Designing a minibinder for an exposed strand of a histidine kinase

An exposed strand poses a mixed chemical problem: its backbone offers hydrogen bonds, while its side chains may place oily surface right beside charge. The site considered here, on a histidine kinase from the Terrabacteria group, sets isoleucine, proline, tryptophan and phenylalanine among lysine, arginine and glutamate. A 66-residue minibinder has to accommodate both kinds of chemistry.

The target sequence, which may be a single domain of the kinase: MMVQLLCSDKVCEKLKQELAKYQIEIEQDSDWVLVEKGYDLPEGKLSVVFDAMDYMNVIKLLVSGIREGTHYMDTLTGLTENKFVVFEPRDVVYLEAGPDGLMAFTKSGRYSIKETLQYYETLWAPKGFIRINKSQLVNLLHVKEIIPWFNSRYVLRTDNHAELEVSKMFSKKLRNTLNI

The starting binder: SKKLYNIPRLYVDENGKILGVELNPQEEKPSKEEAKEYGKDVKEDFKDKELPKEFFEALKKLEKEL

Predicted structure:
């Protein structure tokens, strides 16, 4: 992981010492910027603004994110036979839990992935993924049509031509999330 | 061989815009109570929107068949 630092010399030296312990590299131009409160935010970059007194909390957050594996880098590795395919969460149309584990469905195909449906429900909620029934998590980015159905259910049509049922238990959350 | 029941479906996009109404033929006969509840739920769920009269006209036609 590589980060850019925008901070006072004193804070910057402390951050360099701590980041080195976790093999986090510092670059002068990175998409990830740690900005001390009081400094100007760089344009077009993801910035974490911190108070100089709280710099260790920033280190703790970064270290926790790194130790959680490849999902930290916004990529996912799926498995088909003896081939590994790397894709990003935005490429996923929906996830489905089945008897043989968790499957990711994309426009290009379907891939076996690690972890539980609940794991991704939590991790990918900020990215617009929502649980729609006991076995499926959908990426709302790929939902084209929403169709009300009997018993307070919905059917979702996706851009990979899937039709996914939203059970009654999850319909209220869907409506609130979509503000419909 | 079996009778089909034309269930009206309201299509809505991800932003809540109503795209249209389509008839969806089903082999399973809904009860009159289910059809009424369905219409009531759609009206309540989208009460802030102008709903197509075609949806409710088709639903009334379906109810007469039940």
């Amino acid at each position: 992981m590589m980060v850019q630092l925008l901070c006072s010399d004193k804070v910057c030296e402390k951050l360099k010492q701590e980041l080195a312990k976790y093999q986090i590299e510092i670059e002068q131009d990175s998409d990830w910027v740690l900005v001390e409160k009081g400094y100007d935010l760089p344009e077009g970059k993801l910035s974490v603004v911190f108070d100089a007194m709280d710099y260790m909390n920033v280190i703790k957050l970064l270290v926790s994110g790194i130790r959680e594996g490849t999902h930290y880098m916004d990529t996912l590795t799926g498995l088909t036979e003896n081939k590994f395919v790397v894709f990003e969460p935005r490429d996923v149309v929906y996830l489905e839990a089945g008897p043989d584990g968790l499957m990711a469905f994309t426009k290009s195909g379907r891939y076996s992935i690690k972890e539980t449906l609940q794991y991704y429900e939590t991790l990918w909620a900020p990215k617009g993924f929502i649980r729609i029934n006991k076995s499926q998590l959908v990426n709302l980015l790929h939902v084209k049509e929403i169709i009300p159905w009997f018993n307070s259910r919905y059917v979702l049509r996706t851009d990979n031509h899937a039709e996914l049922e939203v059970s009654k238990m999850f319909s209220k959350k869907l409506r609130n999330t979509l503000n419909i | 061989s079996k009778k089909l029941y034309n269930i009206p479906r309201l299509y809505v996009d991800e932003n809540g815009k109503i795209l249209g109404v389509e008839l969806n033929p089903q082999e399973e006969k809904p009860s009159k109570e289910e059809a009424k509840e369905y219409g009531k739920d759609v009206k309540e769920d989208f009460k802030d929107k102008e709903l197509p009269k075609e949806f409710f006209e088709a639903l009334k036609k379906l109810e007469k068949e039940l």

All structures and binding effects described here are computed predictions, and none is an experimental result. Each mutant is made from, and compared with, the best design so far, called the incumbent.

The first mutant changes binder Tyr11 to Phe and Asp13 to Asn, and it comes out far behind in the prediction. Tyr11, on the binder's first strand, lies against target Glu145, Ile147 and Arg157 and hydrogen bonds to the arginine. Asp13, in the following loop, only grazes target Lys144 and Ile146. The mutant loses a hydroxyl and a negative charge and has no reliable modelled placement, but this comparison cannot divide the blame.

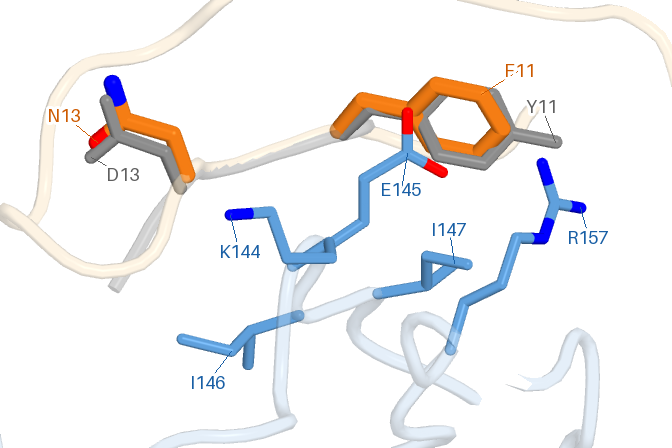
Tyr11 to Phe and Asp13 to Asn, with old side chains in gray, new ones in orange, and target Lys144, Glu145, Ile146, Ile147 and Arg157 in blue. Each close-up shows one of several predicted models, with close polar atoms joined by dashes; a bond that most other predictions lack is treated as absent in the text.

Changing Asp13 to Glu makes the binder far less likely to bind, by the model. The charge near target Lys144 is preserved on a side chain one methylene longer, yet no convincing complex forms. Negative charge alone is apparently not enough at this position.

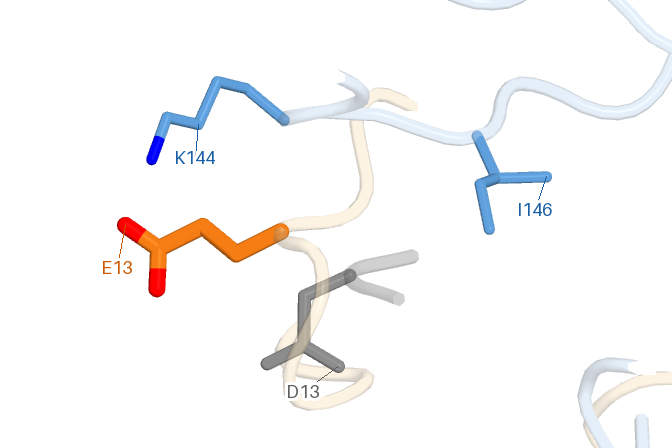
Asp13 to Glu beside target Lys144 and Ile146.

With Val12 to Leu, the binder falls behind in the prediction. Val12 pairs its backbone with that of target Ile146 through a hydrogen bond. Leucine could in principle do the same, but the mutant's position on the target is uncertain. Valine branches at its beta carbon, which favors an extended backbone, so it may support this strand better.

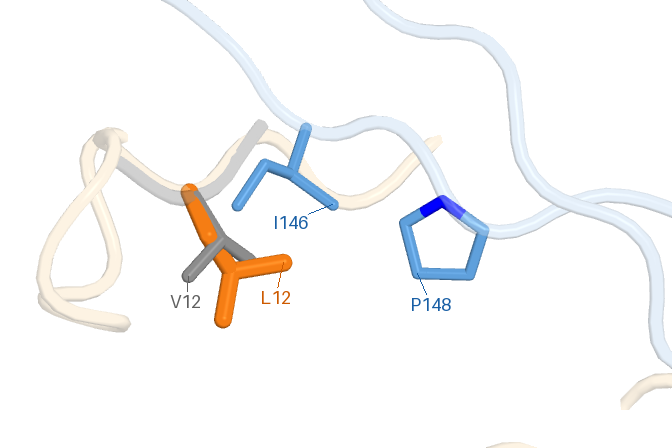
Val12 to Leu near target Ile146 and Pro148.

The next mutant combines Arg9 to Thr with Asp45 to Tyr and is much less likely to bind, by the model. Binder Arg9 rests on target Ile147 and Trp149, while Asp45, on the binder's first helix, hydrogen bonds to target Tyr154 and Arg175. Threonine has less reach than arginine, and tyrosine replaces a small carboxylate with a bulky ring. Either could explain why the model finds no dependable arrangement.

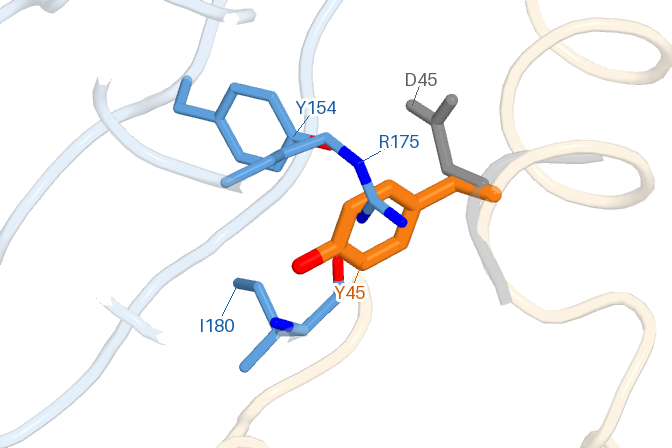
Asp45 to Tyr, laid onto the earlier design's pose, with target Tyr154, Arg175 and Ile180.

Asp13 to Met leaves the binder far behind in the prediction. A flexible, nonpolar side chain might seem suited to nearby target Ile146, but aspartate makes little contact there, and methionine yields no well-defined complex.

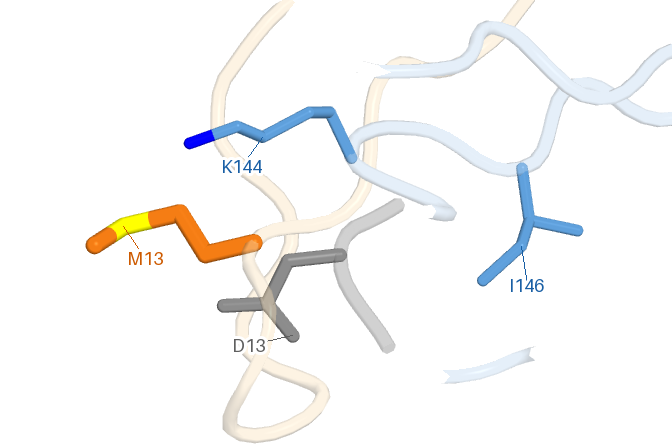
Asp13 to Met, superimposed on the earlier pose, beside target Lys144 and Ile146.

A binder carrying Asp13 to Tyr is also far less likely to bind, by the model, which cannot place it with confidence. The aspartate's slight contacts with target Lys144 and Ile146 do not explain so large an effect. One possibility is that the binder's own loop accommodates a ring poorly.

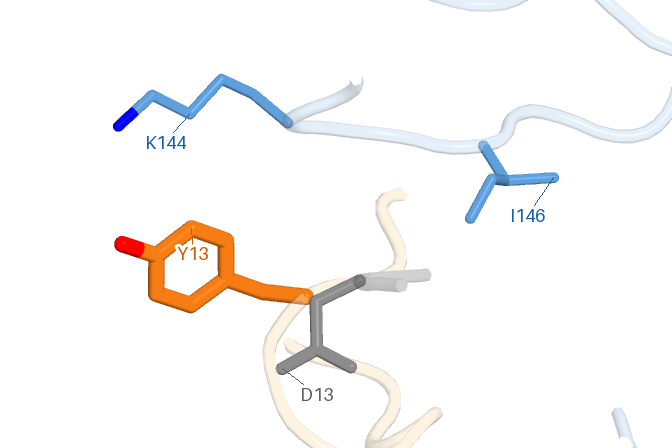
Asp13 to Tyr, overlaid on the earlier pose, with target Lys144 and Ile146.

Tyr11 to Phe, now made alone, comes out far behind in the prediction. The binder keeps its ring but loses the hydroxyl available to target Arg157, and its docking becomes uncertain. The starting design may depend on that hydrogen bond, although this need not hold for an interface with other support.

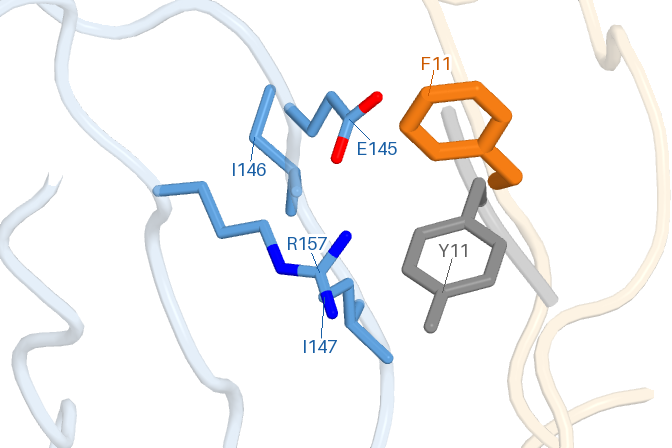
Tyr11 to Phe, laid onto the earlier pose, among target Glu145, Ile146, Ile147 and Arg157.

Asp13 to Asn by itself likewise puts the binder far behind in the prediction, so either mutation of the first mutant suffices for a large loss. Asparagine has nearly the shape of aspartate without its charge, and it gives no trustworthy complex. Weaker attraction to target Lys144 or altered hydrogen bonding within the loop might contribute. The starting design remains the incumbent.

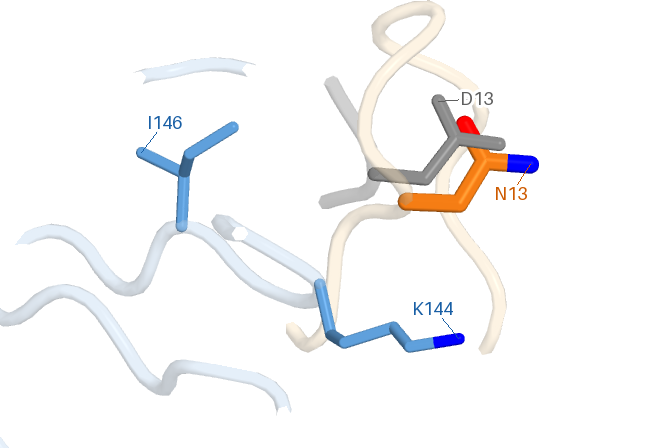
Asp13 to Asn, superimposed on the earlier pose, near target Lys144 and Ile146.

Arg9 to Lys together with Ala35 to Val makes the binder more likely to bind, by the model. Lys9 keeps the packing against target Ile147 and Trp149 without arginine's close approach to the like charge of target Arg157. On the binder's helix, Val35 only brushes target Phe150, as alanine did. Reduced repulsion is plausible, but neither mutation is tested alone. Both pass into the new incumbent.

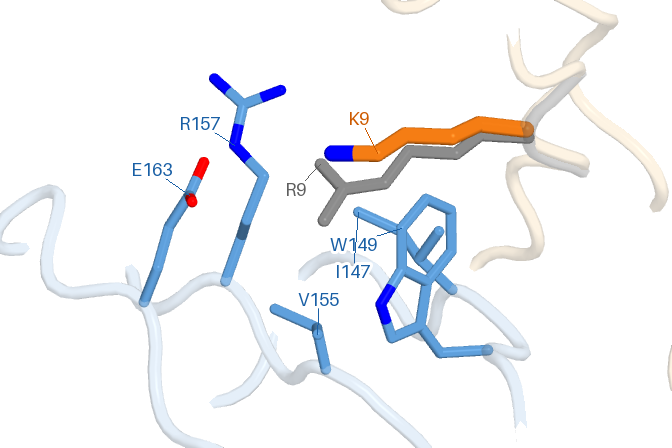
Arg9 to Lys with target Ile147, Trp149, Val155, Arg157 and Glu163.

Against this incumbent, Ile7 to Phe comes out far behind in the prediction. Ile7, on the binder's first strand, nestles against target Trp149 and Phe150, whereas the mutant has no settled placement. Since both side chains are hydrophobic, the difficulty probably lies in the ring's size and shape.

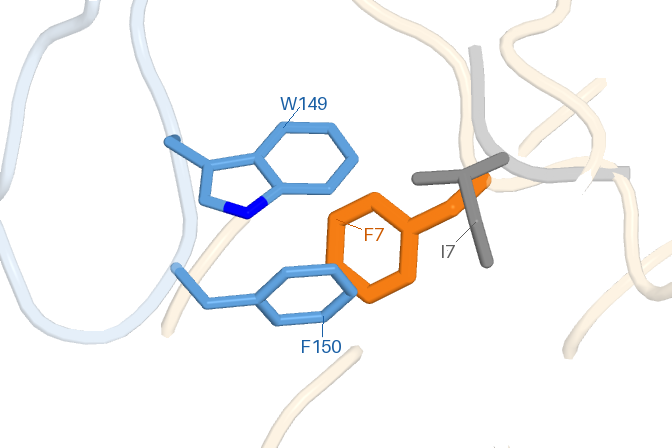
Ile7 to Phe, overlaid on the earlier pose, beside target Trp149 and Phe150.

Leu10 to Ile gives a binder that is far less likely to bind, by the model. Leu10 makes only glancing contact with target Ile146, Ile147 and Pro148, which does not account for the loss of a credible complex. Moving the side-chain branch may disturb packing within the binder.

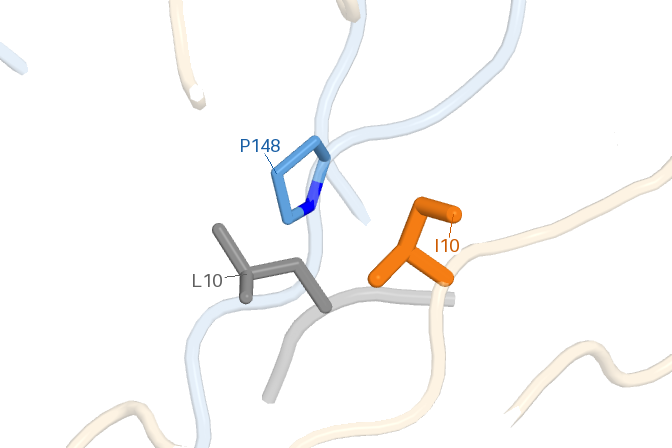
Leu10 to Ile near target Pro148.

Pairing Pro30 to Tyr with Asp45 to Ile sends the binder far behind in the prediction. Pro30, in a binder loop, lies against target Phe150, and in this incumbent Asp45 hydrogen bonds to target Tyr154 and forms a salt bridge with target Arg175. An isoleucine side chain can make neither polar interaction, and tyrosine lacks proline's backbone constraint. The mutant cannot be positioned reliably, and either mutation may be responsible.

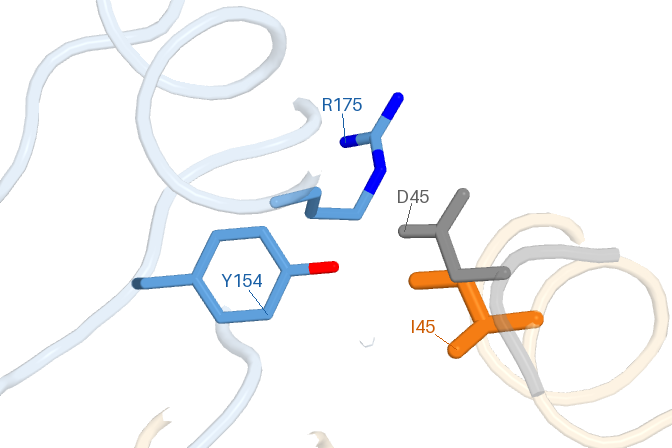
Asp45 to Ile, laid onto the earlier pose, with target Tyr154 and Arg175.

Glu14 to Lys moves the binder ahead in the prediction. The loop glutamate scarcely reaches target Val143, Lys144, Ile146 and Leu178. Lysine hydrogen bonds to the backbone of target Leu140, Leu141 and Val143 and leans on Leu178. Here a target helix gives way to a loop, and such places often expose carbonyl oxygens, which would suit an ammonium group better than a carboxylate. Lys14 is carried forward.

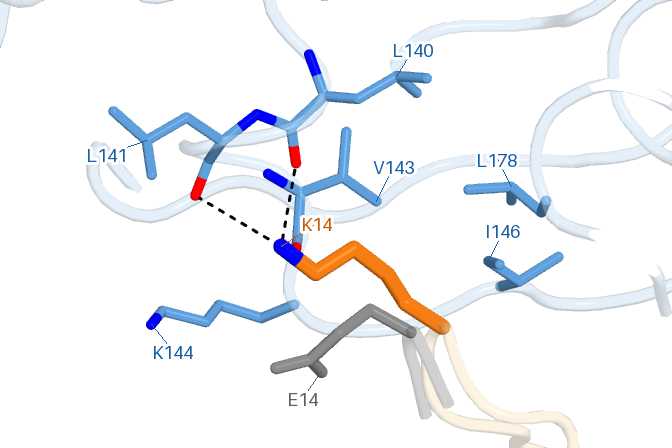
Glu14 to Lys among target Leu140, Leu141, Val143, Lys144, Ile146 and Leu178.

A mutant with Lys9 to Arg and Tyr11 to Phe is more likely to bind, by the model, and becomes the incumbent. The binder's restored Arg9 still covers target Ile147 and Trp149 and again approaches Arg157, but it now forms a salt bridge with target Glu163 that may offset the repulsion. Phe11 keeps the ring's contacts with target Glu145, Ile147 and Arg157, and binder Lys14 gains contact with target Ile146. Tyr11 already lacks its hydrogen bond to Arg157 in the parent of this mutant, which may explain why removing the hydroxyl is now tolerated. The gain belongs to the pair.

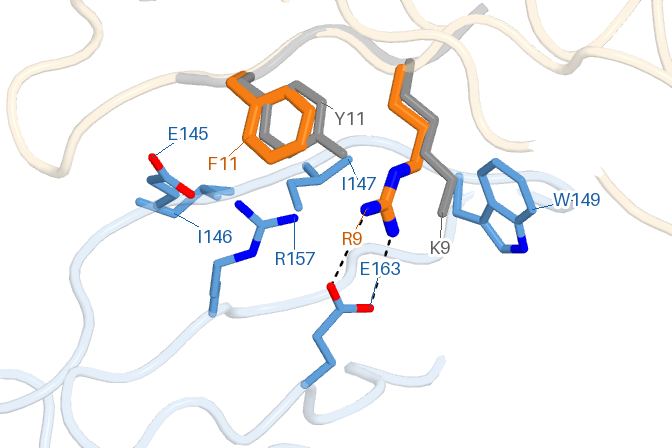
Lys9 to Arg and Tyr11 to Phe with target Glu145, Ile147, Trp149, Arg157 and Glu163.

Phe11 to Leu with Asp13 to Ser comes out ahead in the prediction, and both are kept. Binder Leu11 retains target Ile147 but gives up Glu145 and Arg157, while Ser13 remains at the fringe of target Lys144 and Ile146. Elsewhere, binder Leu10 settles against target Pro148, binder Val12 meets target Ile146, and binder Glu22 forms a salt bridge with target Arg157, although Lys14 loses touch with target Leu178. The smaller leucine may let the strands fit more closely, and serine, short and polar, may support the loop as aspartate could have. Their separate contributions are unknown.

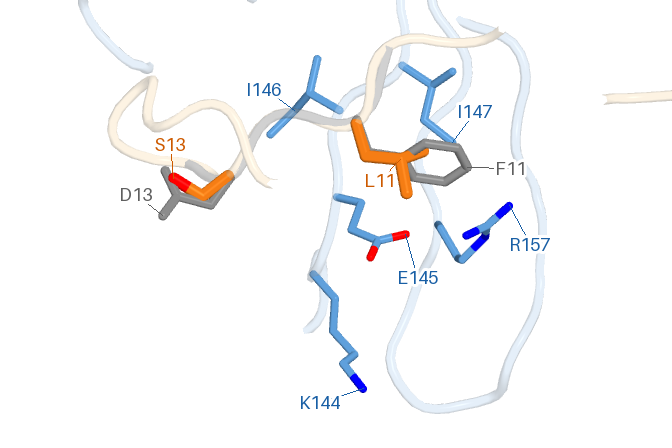
Phe11 to Leu and Asp13 to Ser beside target Lys144, Glu145, Ile146, Ile147 and Arg157.

This last incumbent is the best of the series and is far more likely to bind than the starting design, by the model. Its net mutations are Tyr11 to Leu, Asp13 to Ser, Glu14 to Lys and Ala35 to Val, and its interface is predicted with confidence.

Its sequence is: SKKLYNIPRLLVSKNGKILGVELNPQEEKPSKEEVKEYGKDVKEDFKDKELPKEFFEALKKLEKEL

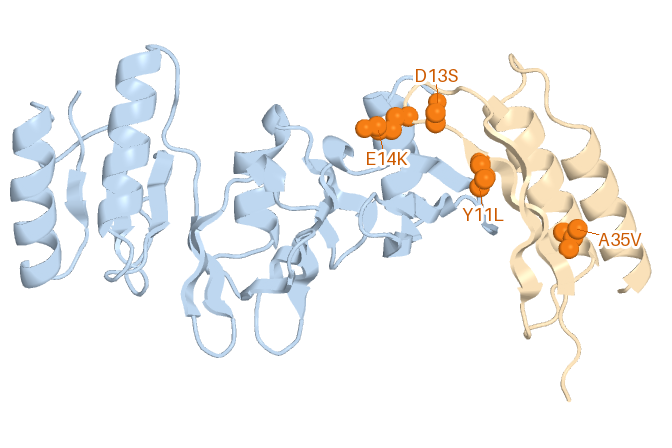
The final complex, with the target in pale blue, the binder in pale orange, and side chains that differ from the start as orange spheres.

For this target, the predictions favor a binder strand that pairs with the backbone of target Ile146 and carries aliphatic side chains of particular shapes: Ile7 against target Trp149 and Phe150, Leu10 against Pro148, Leu11 against Ile147, and Val12 against Ile146. Binder Gln26, Pro30, Glu34, Tyr38, Val42 and Phe46 complete the cover over target Pro148 through Phe150, with Tyr38 also hydrogen bonding to the proline's backbone.

Around this center, they favor matched polar groups on the binder: Lys14 for the target backbone near Leu140, Asp45 for target Tyr154 and Arg175, Glu22 for target Arg157, and a long, positive side chain at position 9, where arginine can reach target Glu163. Binder position 13 fares best with aspartate or, alongside Leu11, serine. The predictions discourage larger residues or asparagine there, as well as phenylalanine at position 7, altered branching at 10 or 12, and, on the evidence of double mutants only, replacing Pro30 or Asp45. These preferences can depend on the rest of the interface, as the opposite outcomes of mutants carrying Phe11 show.